A binder to this site on PaaB, a phenylacetic acid degradation protein from Bacillaceae, faces two kinds of chemistry at once. A helix exposes nonpolar and aromatic side chains, while around them lie carboxylates that are costly to pull out of water. All the structures and outcomes below come from computation, and none has been measured.

Target: MNKQVEYVLFTRIKRGDDLMEIGSFKAADSELAKIYAEHIYDEEDWVEMQVVPKSEFISVRQPEPLFNKEGVK

Starting antibody Fv: VH: QVQLQQSGPRLVRPSQTLSLTCAISGDSVSNSIVFESWIRQSPSRGLEWLGRTWFTREWKNDYAVSVKSRITVNPDTSRNQFTLQLNSVTPEDTALYYCARLVVFPSGGGYIKKYYWGQGTLVTVSS VL: QSALTQPASVSGSPGQSITISCTGTSSDIGKTKRVNWYQQHPDKAPKVLLYEVSKRPSGVSSRFSGSKSGNTASLTISGLQAEDQADYHCSSKASGNTFVFGGGTKLTVL

Computed backbone of the complex, before any changes:
Amino acid sequence: MNKQVEYVLFTRIKRGDDLMEIGSFKAADSELAKIYAEHIYDEEDWVEMQVVPKSEFISVRQPEPLFNKEGVK
Amino acid sequence: QVQLQQSGPRLVRPSQTLSLTCAISGDSVSNSIVFESWIRQSPSRGLEWLGRTWFTREWKNDYAVSVKSRITVNPDTSRNQFTLQLNSVTPEDTALYYCARLVVFPSGGGYIKKYYWGQGTLVTVSS
Amino acid sequence: QSALTQPASVSGSPGQSITISCTGTSSDIGKTKRVNWYQQHPDKAPKVLLYEVSKRPSGVSSRFSGSKSGNTASLTISGLQAEDQADYHCSSKASGNTFVFGGGTKLTVL
């Protein structure tokens, strides 16, 4: 089975900006993820681009479900 | 040794669908990213990029604004080929059509690119 | 009507250097490093001469060089040779992950 890892892409336009998430995509590994980022998200003159596997995120808070099993908020 | 071989009709009537196929031979790459594109060329408009297909978690398409409402580019991995469909053609769609393939490989901390072009198919749209 | 502007023709003598310009906008050439140059001889498919502004694929002579400044990319051919007589095209990535070409430049070697 060919495993695909989801990566989150962070970028900034200027050296003084914070890195901001601008998208996510799947790739087989980090080398291919870097190539994807360079070729798909290259419509801006970014000063920095970083990818992180989504599995490395640690959830602090998740959104509450809009409905539960009984159909109430 | 990678070859792109084009096939399809050379004459299409107005209002019909132009369909072309690009078969790829000699390419068995892994650990790469592939973009498969169609470009056309006419004396009056020069080279014109039409669209492409590429894969991440699913096949995606990007299309030129001028043809976006009429174009479909489809991969066919089982036959190692990809296709162009252009609906509702007019004589202005008469052109030499090329398929192209870009393969991007990781190499030495960076990447290298290999470009391949088909031989071209002259398609005439007329009654 | 091409999205990128190139001179229709240029000429030079053997041994000289020539430069072909390709002018776009801040939404294409001004924004991206995905600028390519192509050489096309009569009745042949285009061949990539340069990619990412200035990078040469394997087998392309170092006589071909590229640069960009602002919204203009440039192809320079040094030591001009008779076989350089061809059409030259530029392309750039544009908005929405699309690509656009210049109108092409016919190079005549005198």
């Amino acid at each position: 089975m060919n495993k695909q890892v989801e990566y989150v892409l962070f970028t900034r336009i200027k050296r003084g900006d914070d890195l901001m998430e601008i998208g996510s995509f799947k790739a087989a590994d980090s080398e291919l993820a870097k190539i994807y980022a360079e070729h798909i998200y290259d419509e801006e003159d970014w000063v920095e681009m970083q990818v992180v596997p989504k599995s490395e995120f640690i959830s602090v808070r998740q959104p509450e479900p809009l409905f539960n099993k009984e159909g109430v908020k | 040794q990678v070859q792109l071989q084009q096939s399809g009709p050379r004459l299409v009537r107005p209002s019909q669908t132009l369909s072309l196929t690009c078969a790829i031979s000699g390419d068995s790459v892994s650990n790469s990213i592939v973009f498969e594109s169609w470009i056309r060329q006419s004396p009056s408009r020069g080279l014109e990029w039409l669209g492409r297909t590429w894969f991440t978690r699913e096949w995606k398409n990007d299309y030129a604004v001028s043809v976006k409402s009429r174009i479909t580019v489809n991969p066919d991995t089982s036959r190692n080929q990809f296709t162009l469909q252009l609906n509702s053609v007019t004589p202005e769609d008469t052109a030499l059509y090329y398929c192209a393939r870009l393969v991007v490989f990781p190499s030495g901390g960076g990447y290298i690119k290999k470009y391949y072009w088909g031989q071209g198919t002259l398609v005439t749209v007329s009654s | 009507q091409s999205a990128l502007t190139q001179p229709a023709s240029v000429s030079g003598s053997p041994g000289q250097s020539i430069t072909i310009s390709c002018t776009g906008t801040s939404s294409d050439i001004g924004k991206t490093k995905r600028v390519n140059w192509y050489q096309q001889h009569p009745d042949k498919a285009p061949k990539v001469l340069l990619y990412e502004v200035s990078k040469r694929p394997s087998g392309v002579s170092s006589r071909f060089s590229g640069s960009k400044s602002g919204n203009t990319a440039s192809l320079t051919i040094s030591g001009l040779q008779a076989e350089d007589q061809a059409d030259y095209h530029c392309s750039s990535k544009a908005s929405g992950n699309t690509f656009v070409f210049g109108g092409g430049t016919k190079l005549t070697v005198l």

Binder residues are marked HC (heavy chain) or LC (light chain), and unmarked residues belong to the target. Numbering is sequential along each chain and follows no antibody scheme. Each mutant is made from and compared with the reference, the best design so far.

What does HC G109D do in CDR-H3? The modelled interface is essentially unchanged, and the starting design remains the reference. The glycine only grazes Lys34 and the aspartate finds no lasting partner, so the new charge seems to sit too far out to matter.

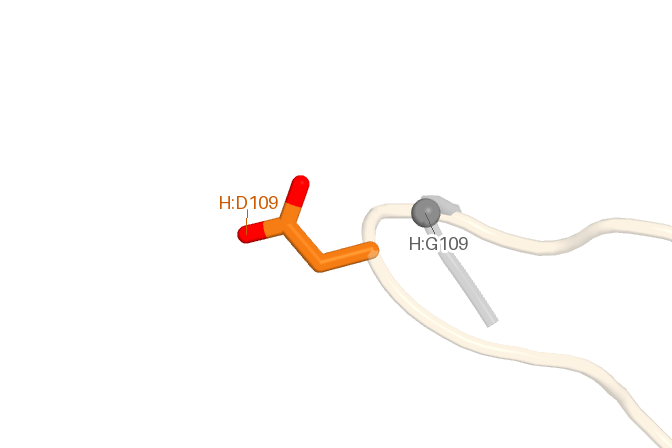
HC G109D, with the old side chain in gray and the new in orange; target residues, blue in close-ups, are too distant to be drawn here. Only one of the repeated predictions is pictured each time, with dashes for its possible hydrogen bonds; a bond that most other predictions lack is treated as absent in the text.

What follows from reversing a CDR-H3 charge with HC K113E? The modelled interface improves, and this mutant becomes the reference. Glutamate hydrogen-bonds to His39, as lysine does, while LC Thr32 gains a hydrogen bond to Asp42 and LC Lys93 one to the Ile40 backbone. A carboxylate may suit the histidine better than an amine does, even on an acidic target.

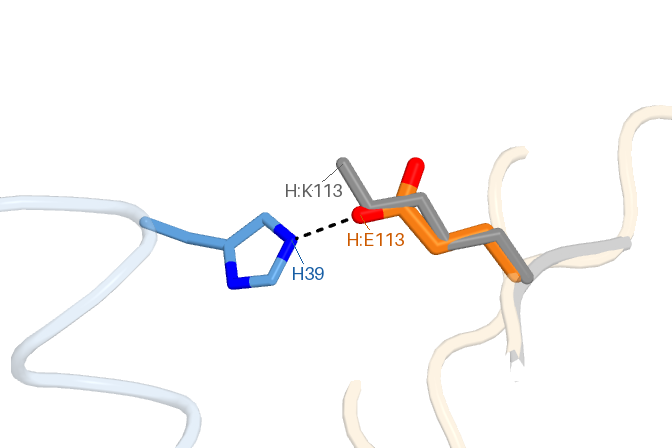
HC K113E beside target His39.

How does HC N31R fare in CDR-H1? It is predicted to stabilize the complex and is carried forward. Asparagine hardly reaches Asp29 and Leu32, whereas arginine forms salt bridges with Asp29 and Glu31. Its length and positive charge appear well matched to this acidic pair at the start of the helix.

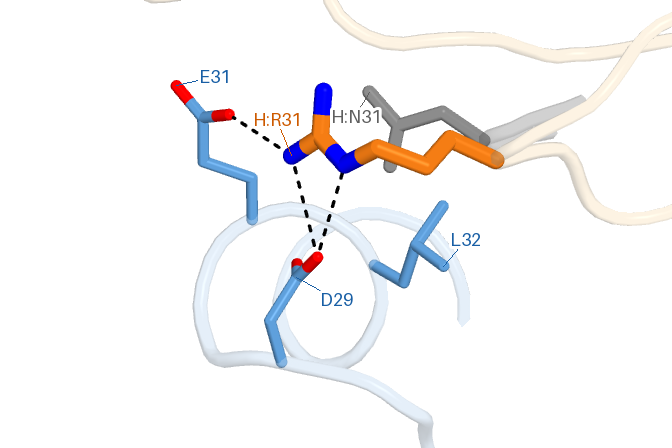
HC N31R with target Asp29, Glu31 and Leu32.

Does removing a CDR-H3 hydroxyl with HC Y111F matter? The prediction stays about level, so the reference keeps tyrosine. Either ring lies against Ile35, Glu38 and His39, which suggests that the hydroxyl adds little.

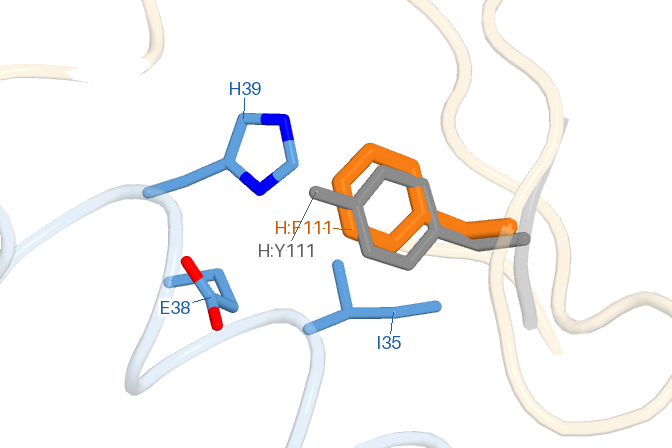
HC Y111F with target Ile35, Glu38 and His39.

What about HC P106K, in the same loop? The modelled interface deteriorates sharply, and proline stays. Its ring rests on Glu31, Leu32 and Ile35, while lysine holds no steady contact. The salt bridge from HC Arg31 to Glu31 also goes, as does the packing of HC Tyr111 against Glu38 and His39. A flexible, charged chain apparently cannot replace the compact ring, even with a glutamate nearby.

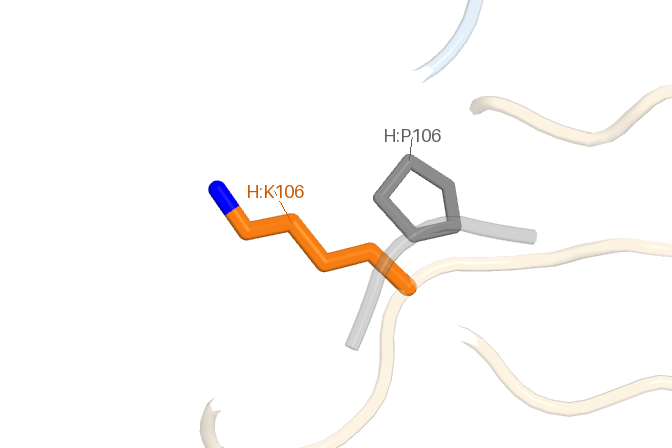
HC P106K, with the old binder laid onto the new pose and no target residue near enough to draw.

How does the complex respond to LC K93Y in CDR-L3? The mutation is predicted to destabilize it greatly and is dropped. Lysine hydrogen-bonds to the backbones of His39 and Ile40, and tyrosine keeps only the second bond. The ring lies against Asp42 and Glu43, and LC Arg34 loses its salt bridges to Glu38 and Asp42, so the bulk probably disturbs the polar network at the helix end.

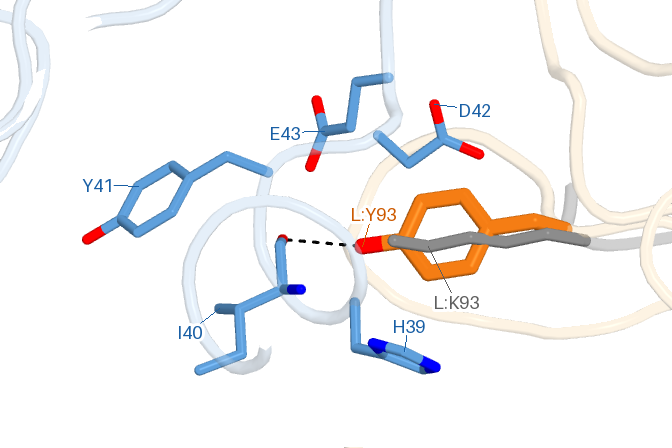
LC K93Y with the target stretch from His39 to Glu43.

What happens when HC T56F puts a ring into CDR-H2? The modelled interface deteriorates, so threonine remains. Phenylalanine keeps contact with Tyr36 and adds Phe25 and Ile40, but gives up threonine's hydrogen bond to the Lys26 backbone. Nearby packing shifts too, with HC Phe35 leaving Ile40 and HC Trp54 leaving Tyr36. The new contacts seem to come at the expense of existing ones.

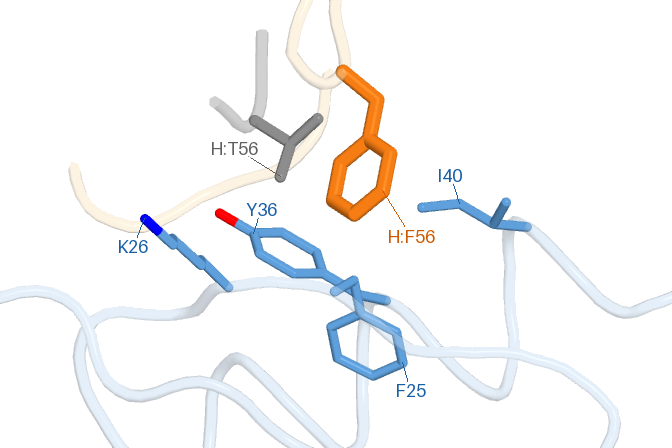
HC T56F with target Phe25, Lys26, Tyr36 and Ile40.

What is the effect of LC T32S, which removes a methyl group in CDR-L1? It is predicted to destabilize the complex and is not kept. Threonine hydrogen-bonds to Asp42, but serine makes no stable contact despite its hydroxyl. The LC Lys33 backbone also loses its bond to Asp42, and LC Arg34 its salt bridge to Glu38. Threonine's branch may hold the hydroxyl and the loop in position.

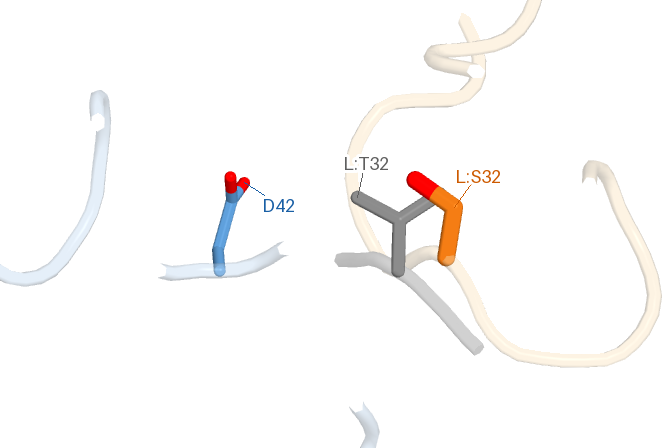
LC T32S beside target Asp42.

And an amide at that position, LC T32N? The modelled interface deteriorates here too, leaving the reference as it is. Asparagine bonds to the backbone of Asp42, and the link from the LC Lys33 backbone to Asp42 is again lost. New salt bridges from nearby LC lysines do not compensate. Both substitutions point to a need for threonine's shape as well as its polarity.

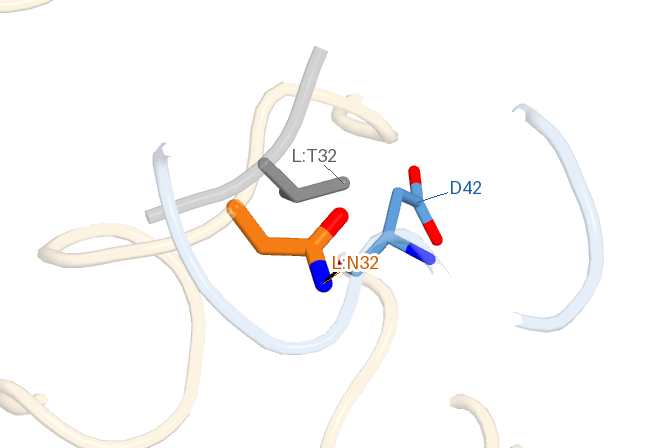
LC T32N beside target Asp42.

How does a small polar residue do in CDR-H3, as in HC P106S? It is predicted to destabilize the complex severely, and proline is retained. Serine only brushes Glu31 and Ile35, where proline fits against both of them and Leu32. HC Tyr111 also moves off His39. Since small serine and long lysine both fare badly, proline's nonpolar ring and rigid backbone are the likely assets.

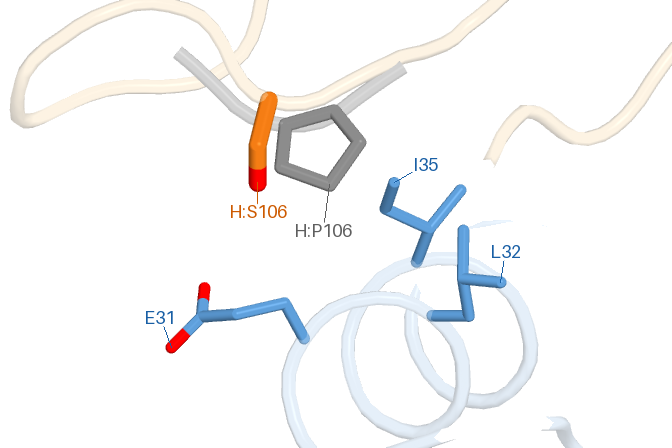
HC P106S with target Glu31, Leu32 and Ile35.

What comes of HC S32L in CDR-H1? The modelled interface deteriorates markedly, and the mutant is set aside. Serine lightly touches target Leu32, and the new leucine makes no lasting contact. Contacts elsewhere are both gained and lost, and they do not explain so large an effect.

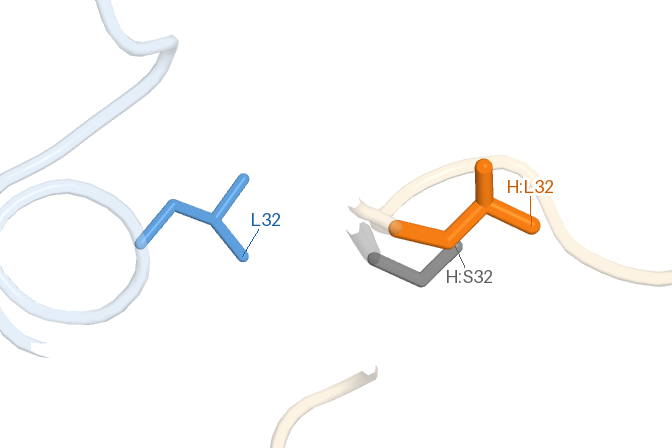
HC S32L near target Leu32.

What if HC R31F exchanges a charge for an aromatic ring? This is predicted to destabilize the complex greatly, so arginine stays. Phenylalanine cannot form the salt bridges to Asp29 and Glu31, which is a plausible cause. However, the mutant cannot be placed reliably on the target, so its contacts are uncertain.

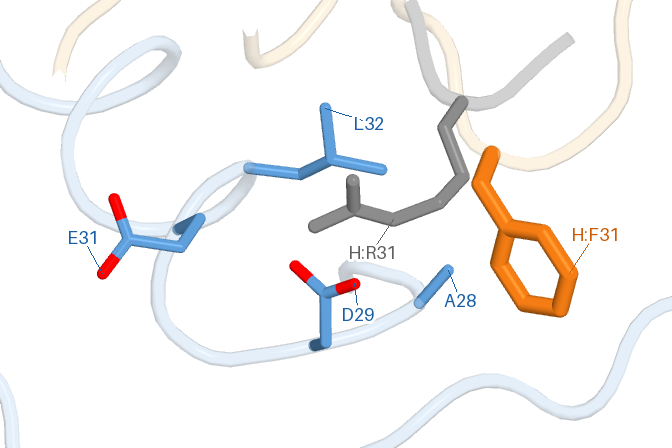
HC R31F with target Ala28, Asp29, Glu31 and Leu32.

Does shortening a CDR-H1 side chain with HC I33V make a difference? The modelled interface improves, and the mutation joins the reference. Valine covers Leu32, Ile35 and Tyr36 just as isoleucine does, and HC Arg31 now also rests against Leu32. The smaller residue may let the loop settle closer to the helix.

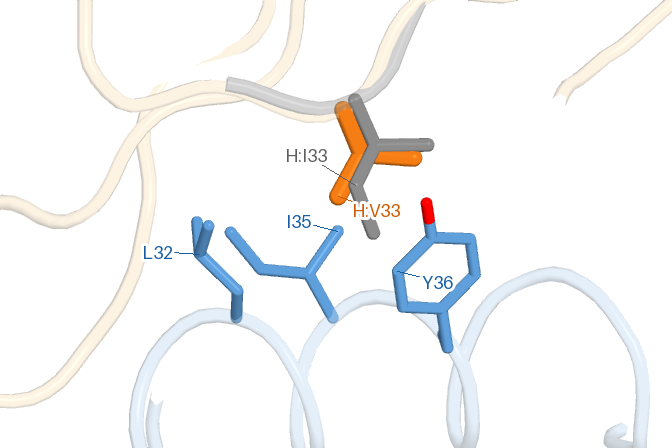
HC I33V with target Leu32, Ile35 and Tyr36.

Where does LC N97I, in CDR-L3, leave the complex? It is predicted to destabilize it, and asparagine is kept. Asparagine hydrogen-bonds to the Ile40 backbone and holds Glu43 through both its side chain and its backbone, whereas isoleucine merely skims Glu43. LC Lys31 loses its hold on Glu43 as well. This spot appears to call for hydrogen bonding that a hydrocarbon cannot supply.

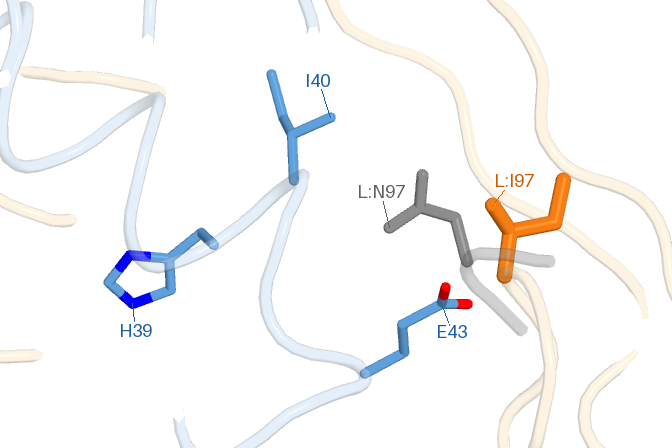
LC N97I with target His39, Ile40 and Glu43.

How does a positive charge introduced by HC Y111K perform? The modelled interface deteriorates, and the reference stands. Tyrosine spans Ile35, Glu38 and His39, but lysine touches only Ile35 and forms no salt bridge with Glu38. LC Arg34 loses its own bonds to Glu38. Given that phenylalanine is tolerated, the broad aromatic face is probably what counts.

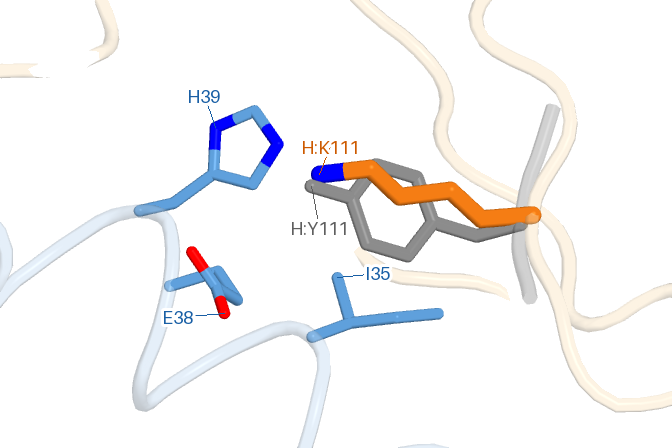
HC Y111K with target Ile35, Glu38 and His39.

What does one extra carbon, from HC V104I, do in CDR-H3? Predicted stability is much the same, so valine remains. Both side chains sit against Ile35 and His39, suggesting that there is room for the larger one but little to gain from it.

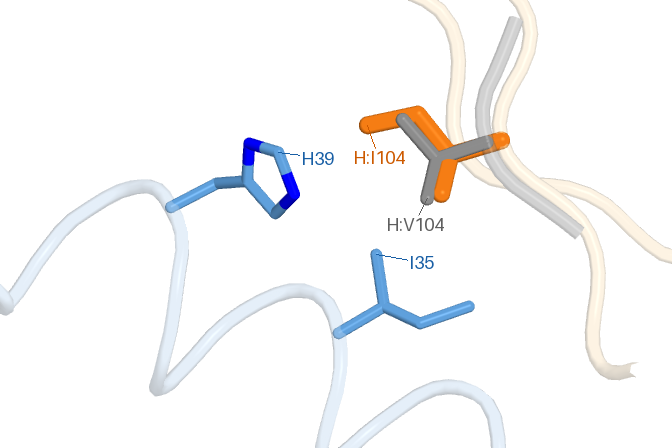
HC V104I with target Ile35 and His39.

What results from HC R52S in CDR-H2? The modelled interface deteriorates steeply, and the mutation is not adopted. Arginine makes only glancing contact with His39 and Ile40, and serine has no steady contact. Yet hydrogen bonds vanish on both chains, from HC Thr56 to Lys26, LC Lys31 to Glu43 and LC Thr32 to Asp42, although LC lysines gain salt bridges. The arginine may support the arrangement of the surrounding loops.

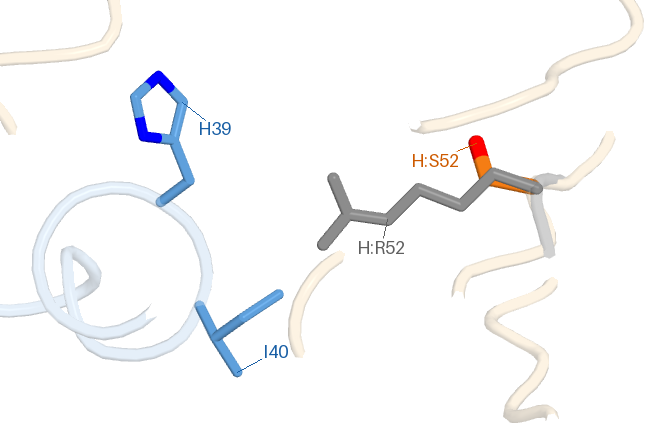
HC R52S with target His39 and Ile40.

The best design overall carries HC N31R/I33V/K113E with an unchanged light chain. Its modelled interface improves greatly on the starting one and is predicted with confidence.

Final design: VH: QVQLQQSGPRLVRPSQTLSLTCAISGDSVSRSVVFESWIRQSPSRGLEWLGRTWFTREWKNDYAVSVKSRITVNPDTSRNQFTLQLNSVTPEDTALYYCARLVVFPSGGGYIEKYYWGQGTLVTVSS VL: QSALTQPASVSGSPGQSITISCTGTSSDIGKTKRVNWYQQHPDKAPKVLLYEVSKRPSGVSSRFSGSKSGNTASLTISGLQAEDQADYHCSSKASGNTFVFGGGTKLTVL

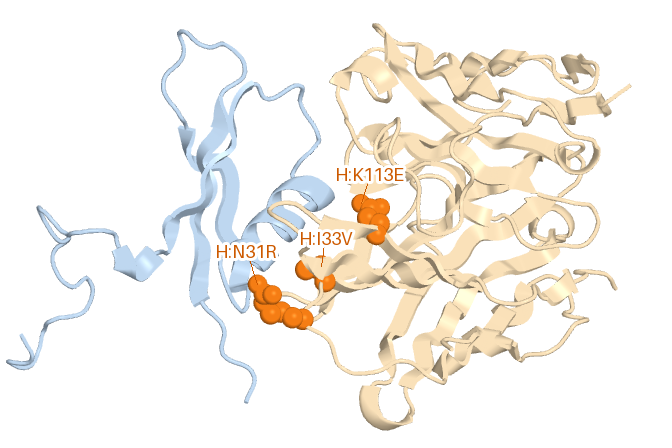
The final complex, with the target in pale blue, the binder in pale orange and side chains that differ from the start as orange spheres.

Along the target helix, the predictions favor closely fitted nonpolar side chains: valine at HC 33, proline at HC 106, valine or isoleucine at HC 104, and an aromatic ring at HC 111. HC Phe35 and HC Trp54, which are not varied here, complete the cover over Tyr36, His39 and Ile40.

Around that core, they favor specific polar partners. Arginine at HC 31 pairs with Asp29 and Glu31, glutamate at HC 113 with His39, and threonine at HC 56 with the Lys26 backbone. The helix end and the acidic loop after it are best served by LC Thr32, LC Lys93 and LC Asn97, with LC Arg34 bridging Glu38 and Asp42.

The predictions argue against trading these polar contacts for hydrophobic bulk, and against replacing packing residues with lysine simply because the target is acidic. They also favor keeping HC Ser32 and HC Arg52, where the substitutions tried are very costly even though neither residue makes much contact with the target.